# Side-chain swaps in a nanobody against a Corynebacterium YlxR family protein

Target, the YlxR family protein: MTQSNAAHTPQRMCIASRRLFPASELLRVVVDPADASRIIADPAAVLPGRGAWIQPSLAHYELACKRRSFARALRVSASVDTQPVRTYIASLGEPNGSPHSQCEQRDDTEGRFEH

Starting nanobody: DVQLVESGGGLVQPGGSLRLSCAASGRTSSILPMGWFRQAPGKEREFIGAISLVDGGTYYALSEKGRFTISRDNSKNTLYLQMNSLRPEDTAVYYCAAVRWDRSEGRWVDYWGQGTLVTVSS

The site includes the target's loop from Pro43 to Pro48 and helical residues such as Ser24, Glu25, Tyr88 and Leu92. All structures and binding effects here are computed, not measured, and may be mistaken. Numbering is sequential along each chain, without an antibody scheme. Each trial edits the running best and is compared with it.

## Trial 1: V99Q and R103S

In CDR3, Val99 has no stable target contact, while Arg103 rests on target Gly93. The pair is predicted to bind far more weakly, with no reliable pose. Either swap could be responsible, and both are dropped.

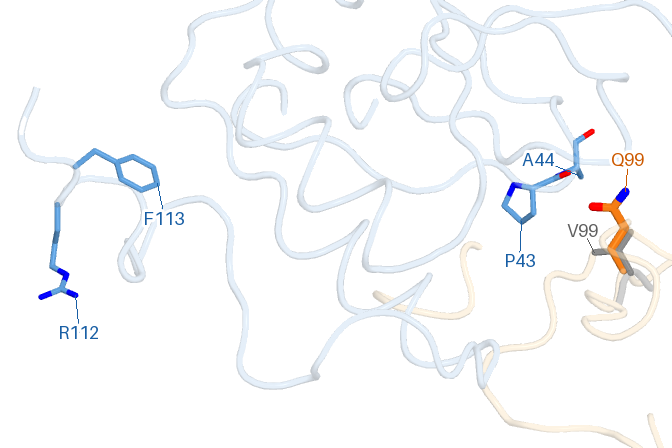
V99Q, with the old side chain gray, the new one orange, and target Pro43, Ala44, Arg112 and Phe113 blue. Each close-up shows one of several predicted models, with close polar atoms joined by dashes; only those that persist from model to model count as bonds in the text.

## Trial 2: W101L

Trp101 in CDR3 lies against target Glu25, Pro56 and Leu92. The predicted effect is strongly negative, and no convincing complex forms. Leucine is probably too small to span what the indole ring covers, so tryptophan stays.

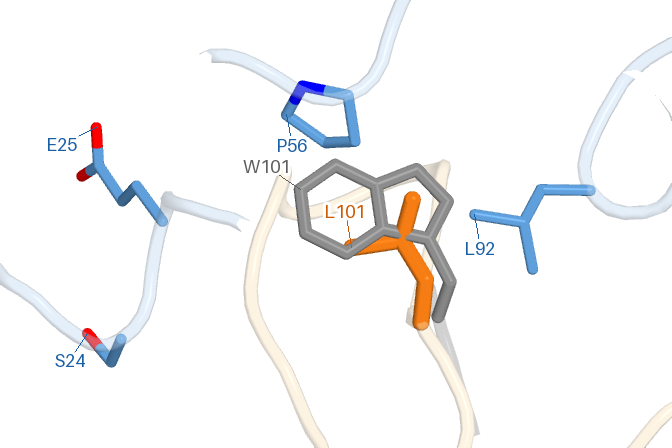
W101L beside target Ser24, Glu25, Pro56 and Leu92.

## Trial 3: L32N

Leu32 in CDR1 makes no lasting contact with the target. The variant is predicted to bind more tightly and becomes the running best. Asn32 sits against target Tyr88 and makes a backbone hydrogen bond to it, while binder Trp108 gains packing with target Leu26. Asparagine may help CDR1 settle against the helix.

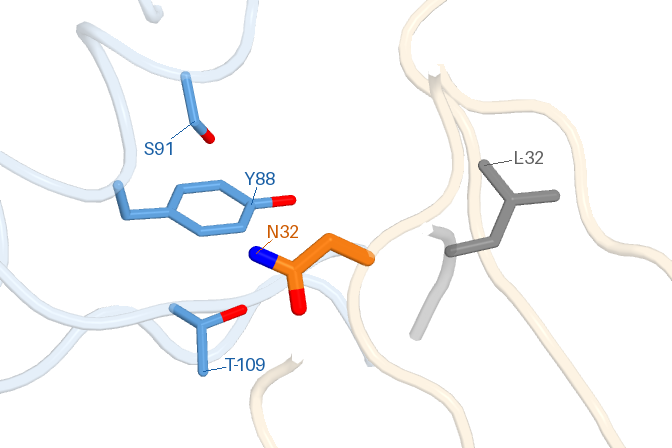
L32N with target Tyr88, Ser91 and Thr109.

## Trial 4: G57Y and V99I

Gly57 in CDR2 has no stable contact, and Val99 now just grazes target Pro43. The predicted effect is positive, so both swaps carry forward.

Tyr57 hydrogen-bonds to target Asp32 and lies against target Arg38 and Ile40, while Ile99 meets target Pro43 and Ala44. The pose shifts: binder Asn32 hydrogen-bonds to target Ser91, and binder Val54 reaches target Thr87 and Ser91. Both larger side chains plausibly fill empty space, but their contributions cannot be separated.

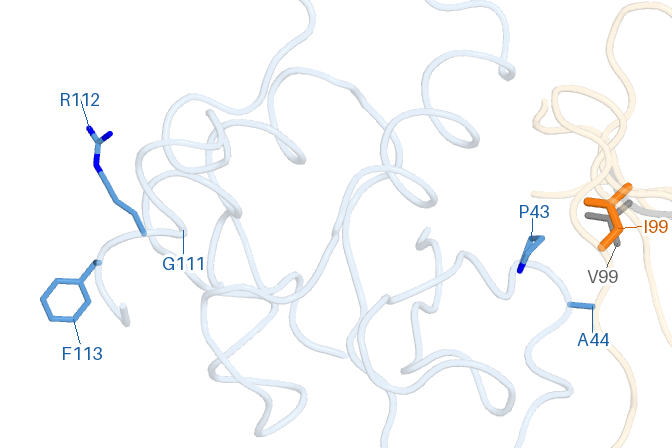
V99I with target residues including Pro43 and Ala44.

## Trial 5: D110T

Asp110 in CDR3 has no consistent target partner in the running best. Predicted binding is about the same, and the swap is not kept. Threonine also finds no partner, suggesting this charge matters little.

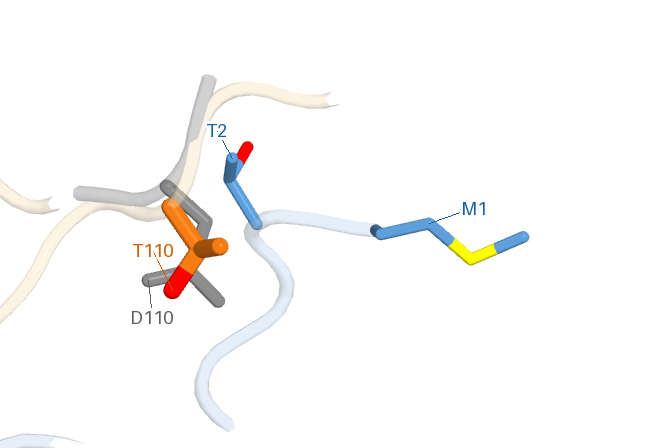
D110T with target Met1 and Thr2.

## Trial 6: R103K

Binder Arg103 now forms a salt bridge with target Glu94. The predicted effect is neutral, so arginine stays. Lysine keeps the charge but rests on target Gly93 instead, which suggests the bridge is dispensable.

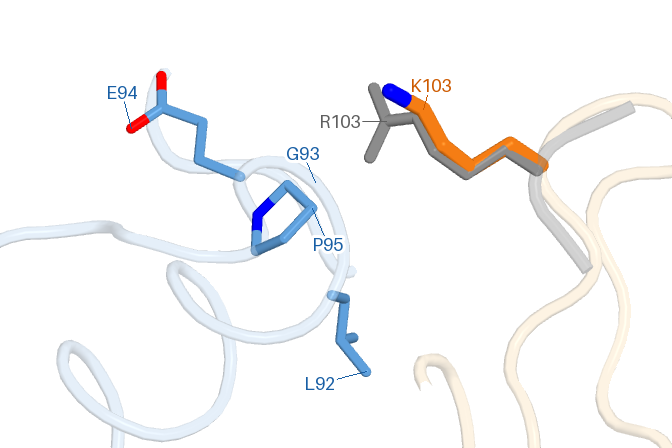
R103K beside target Leu92, Gly93, Glu94 and Pro95.

## Trial 7: Y59V and W108V

Tyr59 in CDR2 leans on target Leu47. Trp108 in CDR3 nestles among target Ser24, Leu26, Leu27, Pro43, Tyr88 and Leu92, and hydrogen-bonds to the Leu26 backbone. The variant is predicted to bind far more weakly and is discarded. It has no dependable pose, probably because valines cannot replace so much aromatic surface, though neither swap is tested alone.

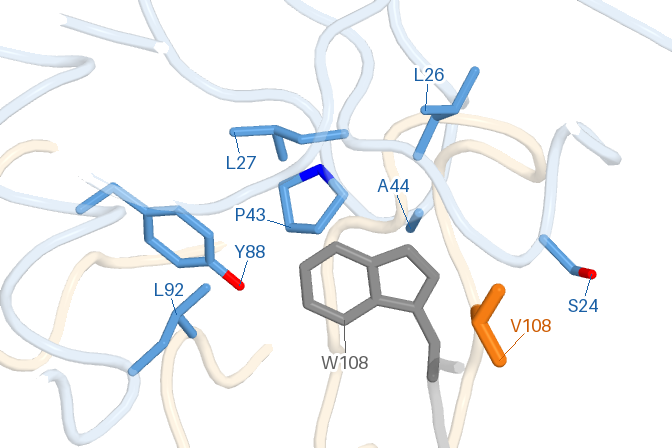
W108V laid onto the earlier pose, among target Ser24, Leu26, Leu27, Pro43, Tyr88 and Leu92.

## Trial 8: R107L

Arg107 in CDR3 only brushes target Ser24. The predicted effect is strongly negative, with no credible pose, so arginine stays. That faint contact does not explain the loss; arginine may support the loop's shape or charge balance.

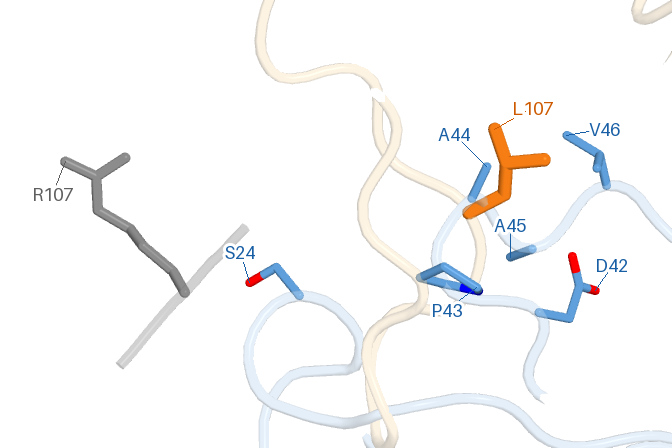
R107L laid onto the earlier pose, with target Ser24 and Asp42 through Val46.

## Trial 9: D55K and R103Y

Asp55 in CDR2 grazes target Thr87, and Arg103 pairs with target Glu94. This design is predicted to bind more weakly and is dropped.

Lys55 rests on target Thr87, and Tyr103 lies along target Leu92 through Pro95. However, the hydrogen bonds from binder Asn32 to target Ser91 and from binder Tyr57 to target Asp32 disappear, as does the salt bridge. The added packing apparently fails to compensate.

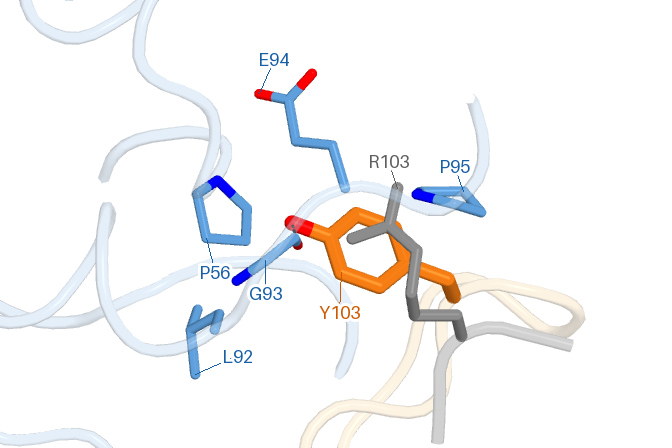
R103Y with target Pro56 and Leu92 through Pro95.

## Trial 10: G106N and W108L

Gly106 in CDR3 skims target Ser24 and Glu25, while Trp108 fills its largely hydrophobic pocket. The predicted effect is strongly negative, and neither swap is kept.

Asn106 only grazes target Glu25. Leu108 has a backbone-to-backbone hydrogen bond with target Ser24, but its packing shrinks to target Pro43 alone, and the bond to target Leu26 is gone. An underfilled pocket is the likely cause, although losing glycine's flexibility could contribute.

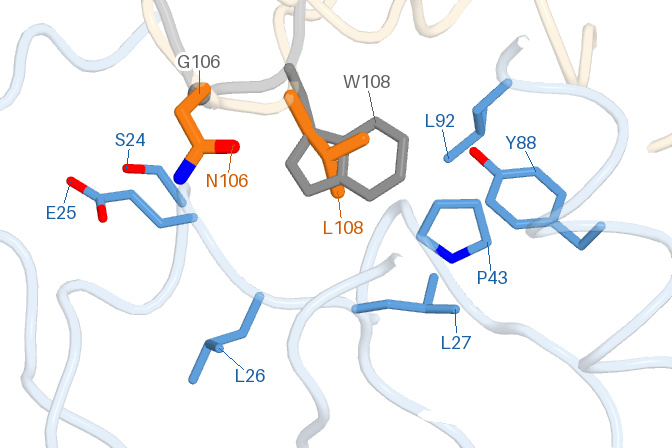
W108L and G106N with target Ser24 through Leu27, Pro43, Tyr88 and Leu92.

## Trial 11: Y59N

Binder Tyr59 lies against target Leu47. The variant is predicted to bind far more weakly, so tyrosine remains. Asn59 still touches that leucine, so a lost partner is not the explanation. A small polar amide probably covers it less well than an aromatic ring.

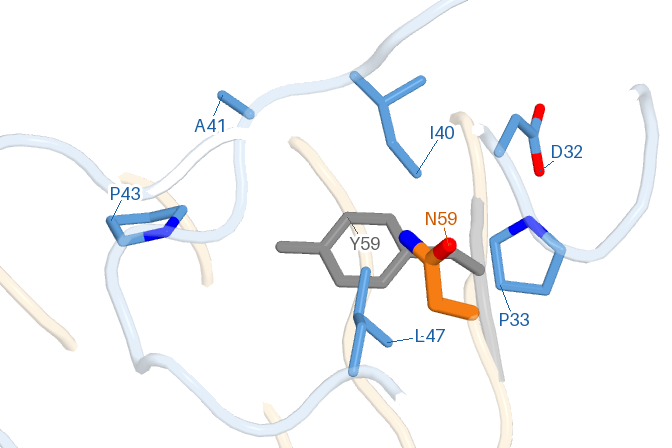
Y59N with target residues including Ile40, Pro43 and Leu47.

## Trial 12: I99Y

Binder Ile99 contacts target Pro43 and Ala44. The predicted effect is negative, and isoleucine stays. Tyr99 keeps only the alanine contact, and binder Trp108 loses its packing with target Leu26. The ring may be too bulky for this space.

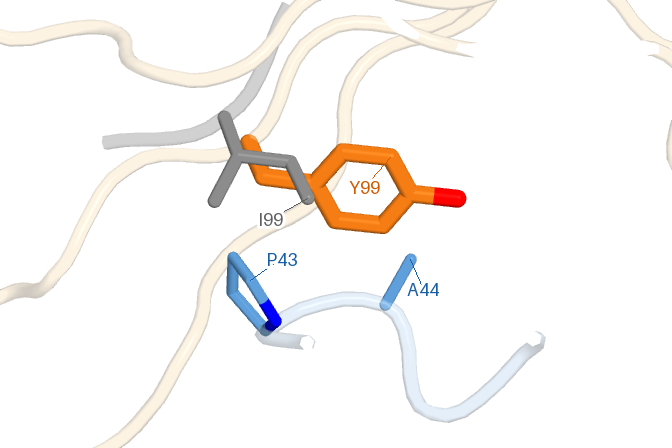
I99Y beside target Pro43 and Ala44.

## Trial 13: P33T

Pro33 in CDR1 sits against target Pro43 and Tyr88. With threonine, the design is predicted to bind more tightly and becomes the running best.

Thr33 keeps the proline contact and hydrogen-bonds to target Tyr88, which binder Ser52 and Val54 now also touch. Binder Asn32 gains target Leu92 but loses its hydrogen bonds to target Tyr88 and Ser91, and binder Trp108 loses packing with target Leu26. The trade probably pays because threonine offers a hydroxyl while staying compact enough to pack.

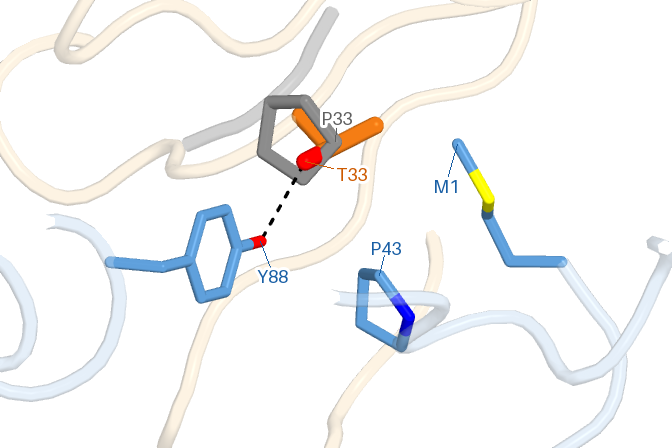
P33T with target Met1, Pro43 and Tyr88.

## Trial 14: A97G

Ala97, at the base of CDR3, has no stable target contact. Predicted binding is essentially unchanged, and alanine stays. Glycine makes no contact either, so the methyl group seems unimportant to the interface.

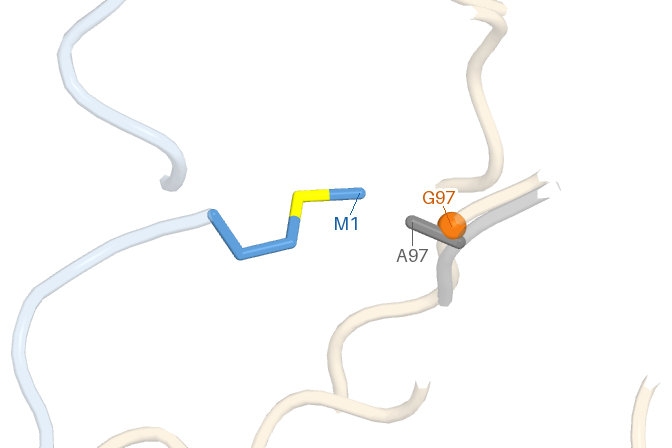
A97G with target Met1.

## Trial 15: R107E

Binder Arg107 lightly touches target Ser24 and Glu25. The charge reversal is predicted to bind far more weakly and is rejected. The nanobody adopts a different pose, where Glu107 has no stable partner. Repulsion from target Glu25 is possible, but neutral leucine also fares badly, so losing arginine itself is the likelier problem.

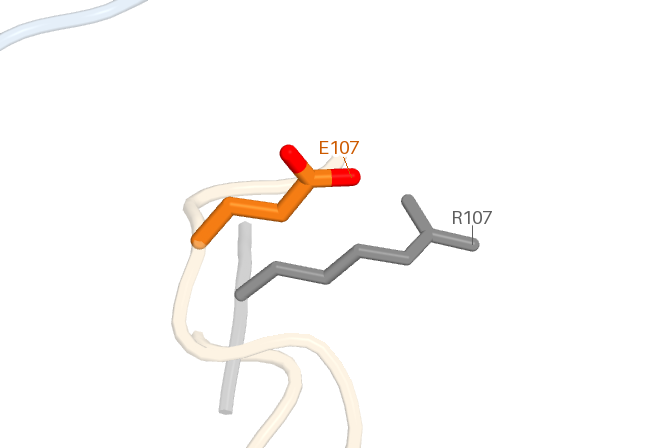
R107E, with the old binder laid onto the new pose and no target residue close enough to draw.

## Trial 16: V54D and D110T

Val54 in CDR2 lies on target Thr87, Tyr88 and Ser91, while Asp110 brushes target Met1 and Thr2. The predicted effect is strongly negative, no reliable pose emerges, and both swaps are dropped. Since D110T alone is neutral in trial 5, suspicion falls on V54D, which would press a charge against the helix.

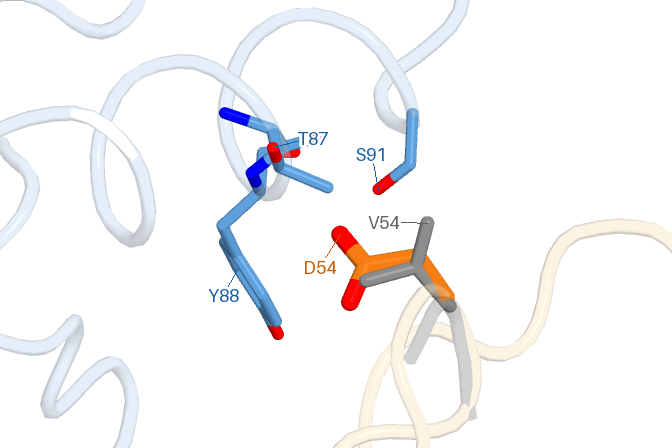
V54D laid onto the earlier pose, with target Thr87, Tyr88 and Ser91.

## Trial 17: S52R and D110G

Ser52 in CDR2 touches target Tyr88, and Asp110 grazes target Met1 and Thr2. The pair is predicted to bind far more weakly and is not kept.

Arg52 hydrogen-bonds to the backbone of target Ala41 and contacts target Pro43 and Tyr88, while Gly110 has no stable partner. Binder Thr33 loses its bond to target Tyr88, and binder Asn32 and Phe37 lose target Leu92 and Val46, respectively. Arginine may crowd the interface, though glycine could also loosen CDR3.

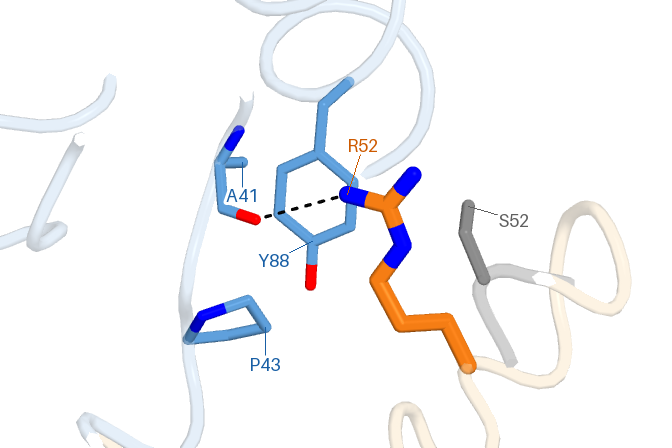
S52R beside target Ala41, Pro43 and Tyr88.

## Trial 18: S104E and D110T

Ser104 in CDR3 has no lasting contact, and Asp110 skims target Met1 and Thr2. The predicted effect is neutral, leaving the running best in place. Neither new residue engages the target, which probably explains the tolerance.

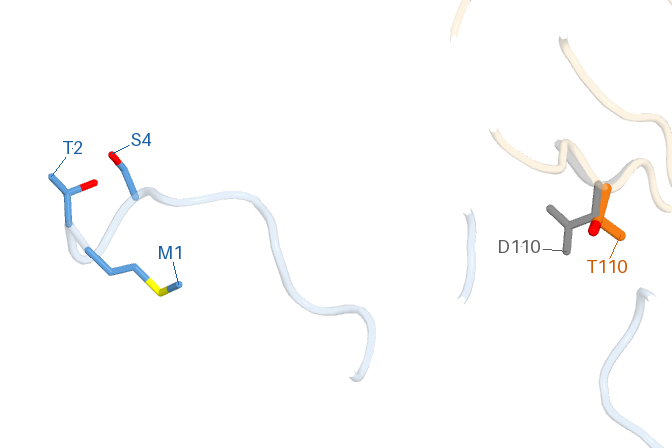
D110T with target Met1, Thr2 and Ser4.

## Trial 19: D110T

Binder Asp110, in glancing contact with target Met1 and Thr2, is now swapped alone. Predicted binding hardly moves, and aspartate stays. Thr110 again has no stable contact, supporting V54D as the cause of the loss in trial 16.

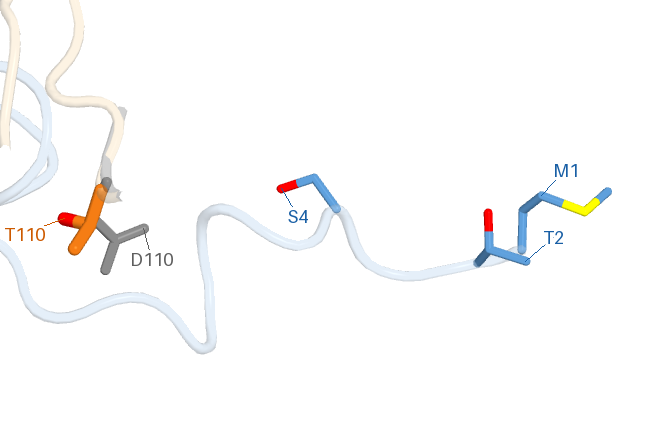
D110T shown with target Met1, Thr2 and Ser4.

## The final design and what the target wants

The overall best design: DVQLVESGGGLVQPGGSLRLSCAASGRTSSINTMGWFRQAPGKEREFIGAISLVDGYTYYALSEKGRFTISRDNSKNTLYLQMNSLRPEDTAVYYCAAIRWDRSEGRWVDYWGQGTLVTVSS

It carries L32N, P33T, G57Y and V99I, has a confidently modelled interface, and is predicted to bind far more tightly than the start.

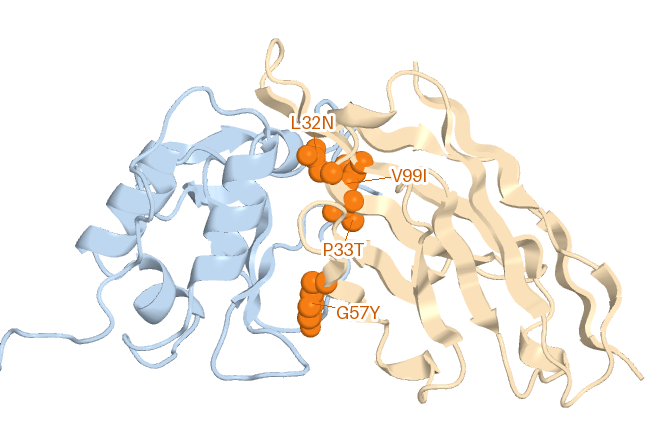
The final complex, with the target pale blue, the binder pale orange and side chains that differ from the start as orange spheres.

The predictions favor large aromatics at the binder's anchors: Trp108 in the pocket lined by target Leu27, Pro43, Tyr88 and Leu92, Trp101 across target Glu25, Pro56 and Leu92, and Tyr59 on target Leu47. Around target Tyr88, they favor compact binder residues: polar Asn32, Thr33 and Ser52 beside nonpolar Val54. Binder Tyr57 and Ile99 are favored together, reaching target Asp32 and Pro43, respectively. Binder Arg107 is worth keeping despite its sparse contacts.

Binder positions 97, 104 and 110 tolerate some change without predicted gain, and 103 accepts lysine. The predictions argue against shrinking the aromatic anchors, putting a bulky ring at 99, and probably placing an acid at 54 or a long side chain at 52. They also caution against new contacts that come at the cost of existing ones.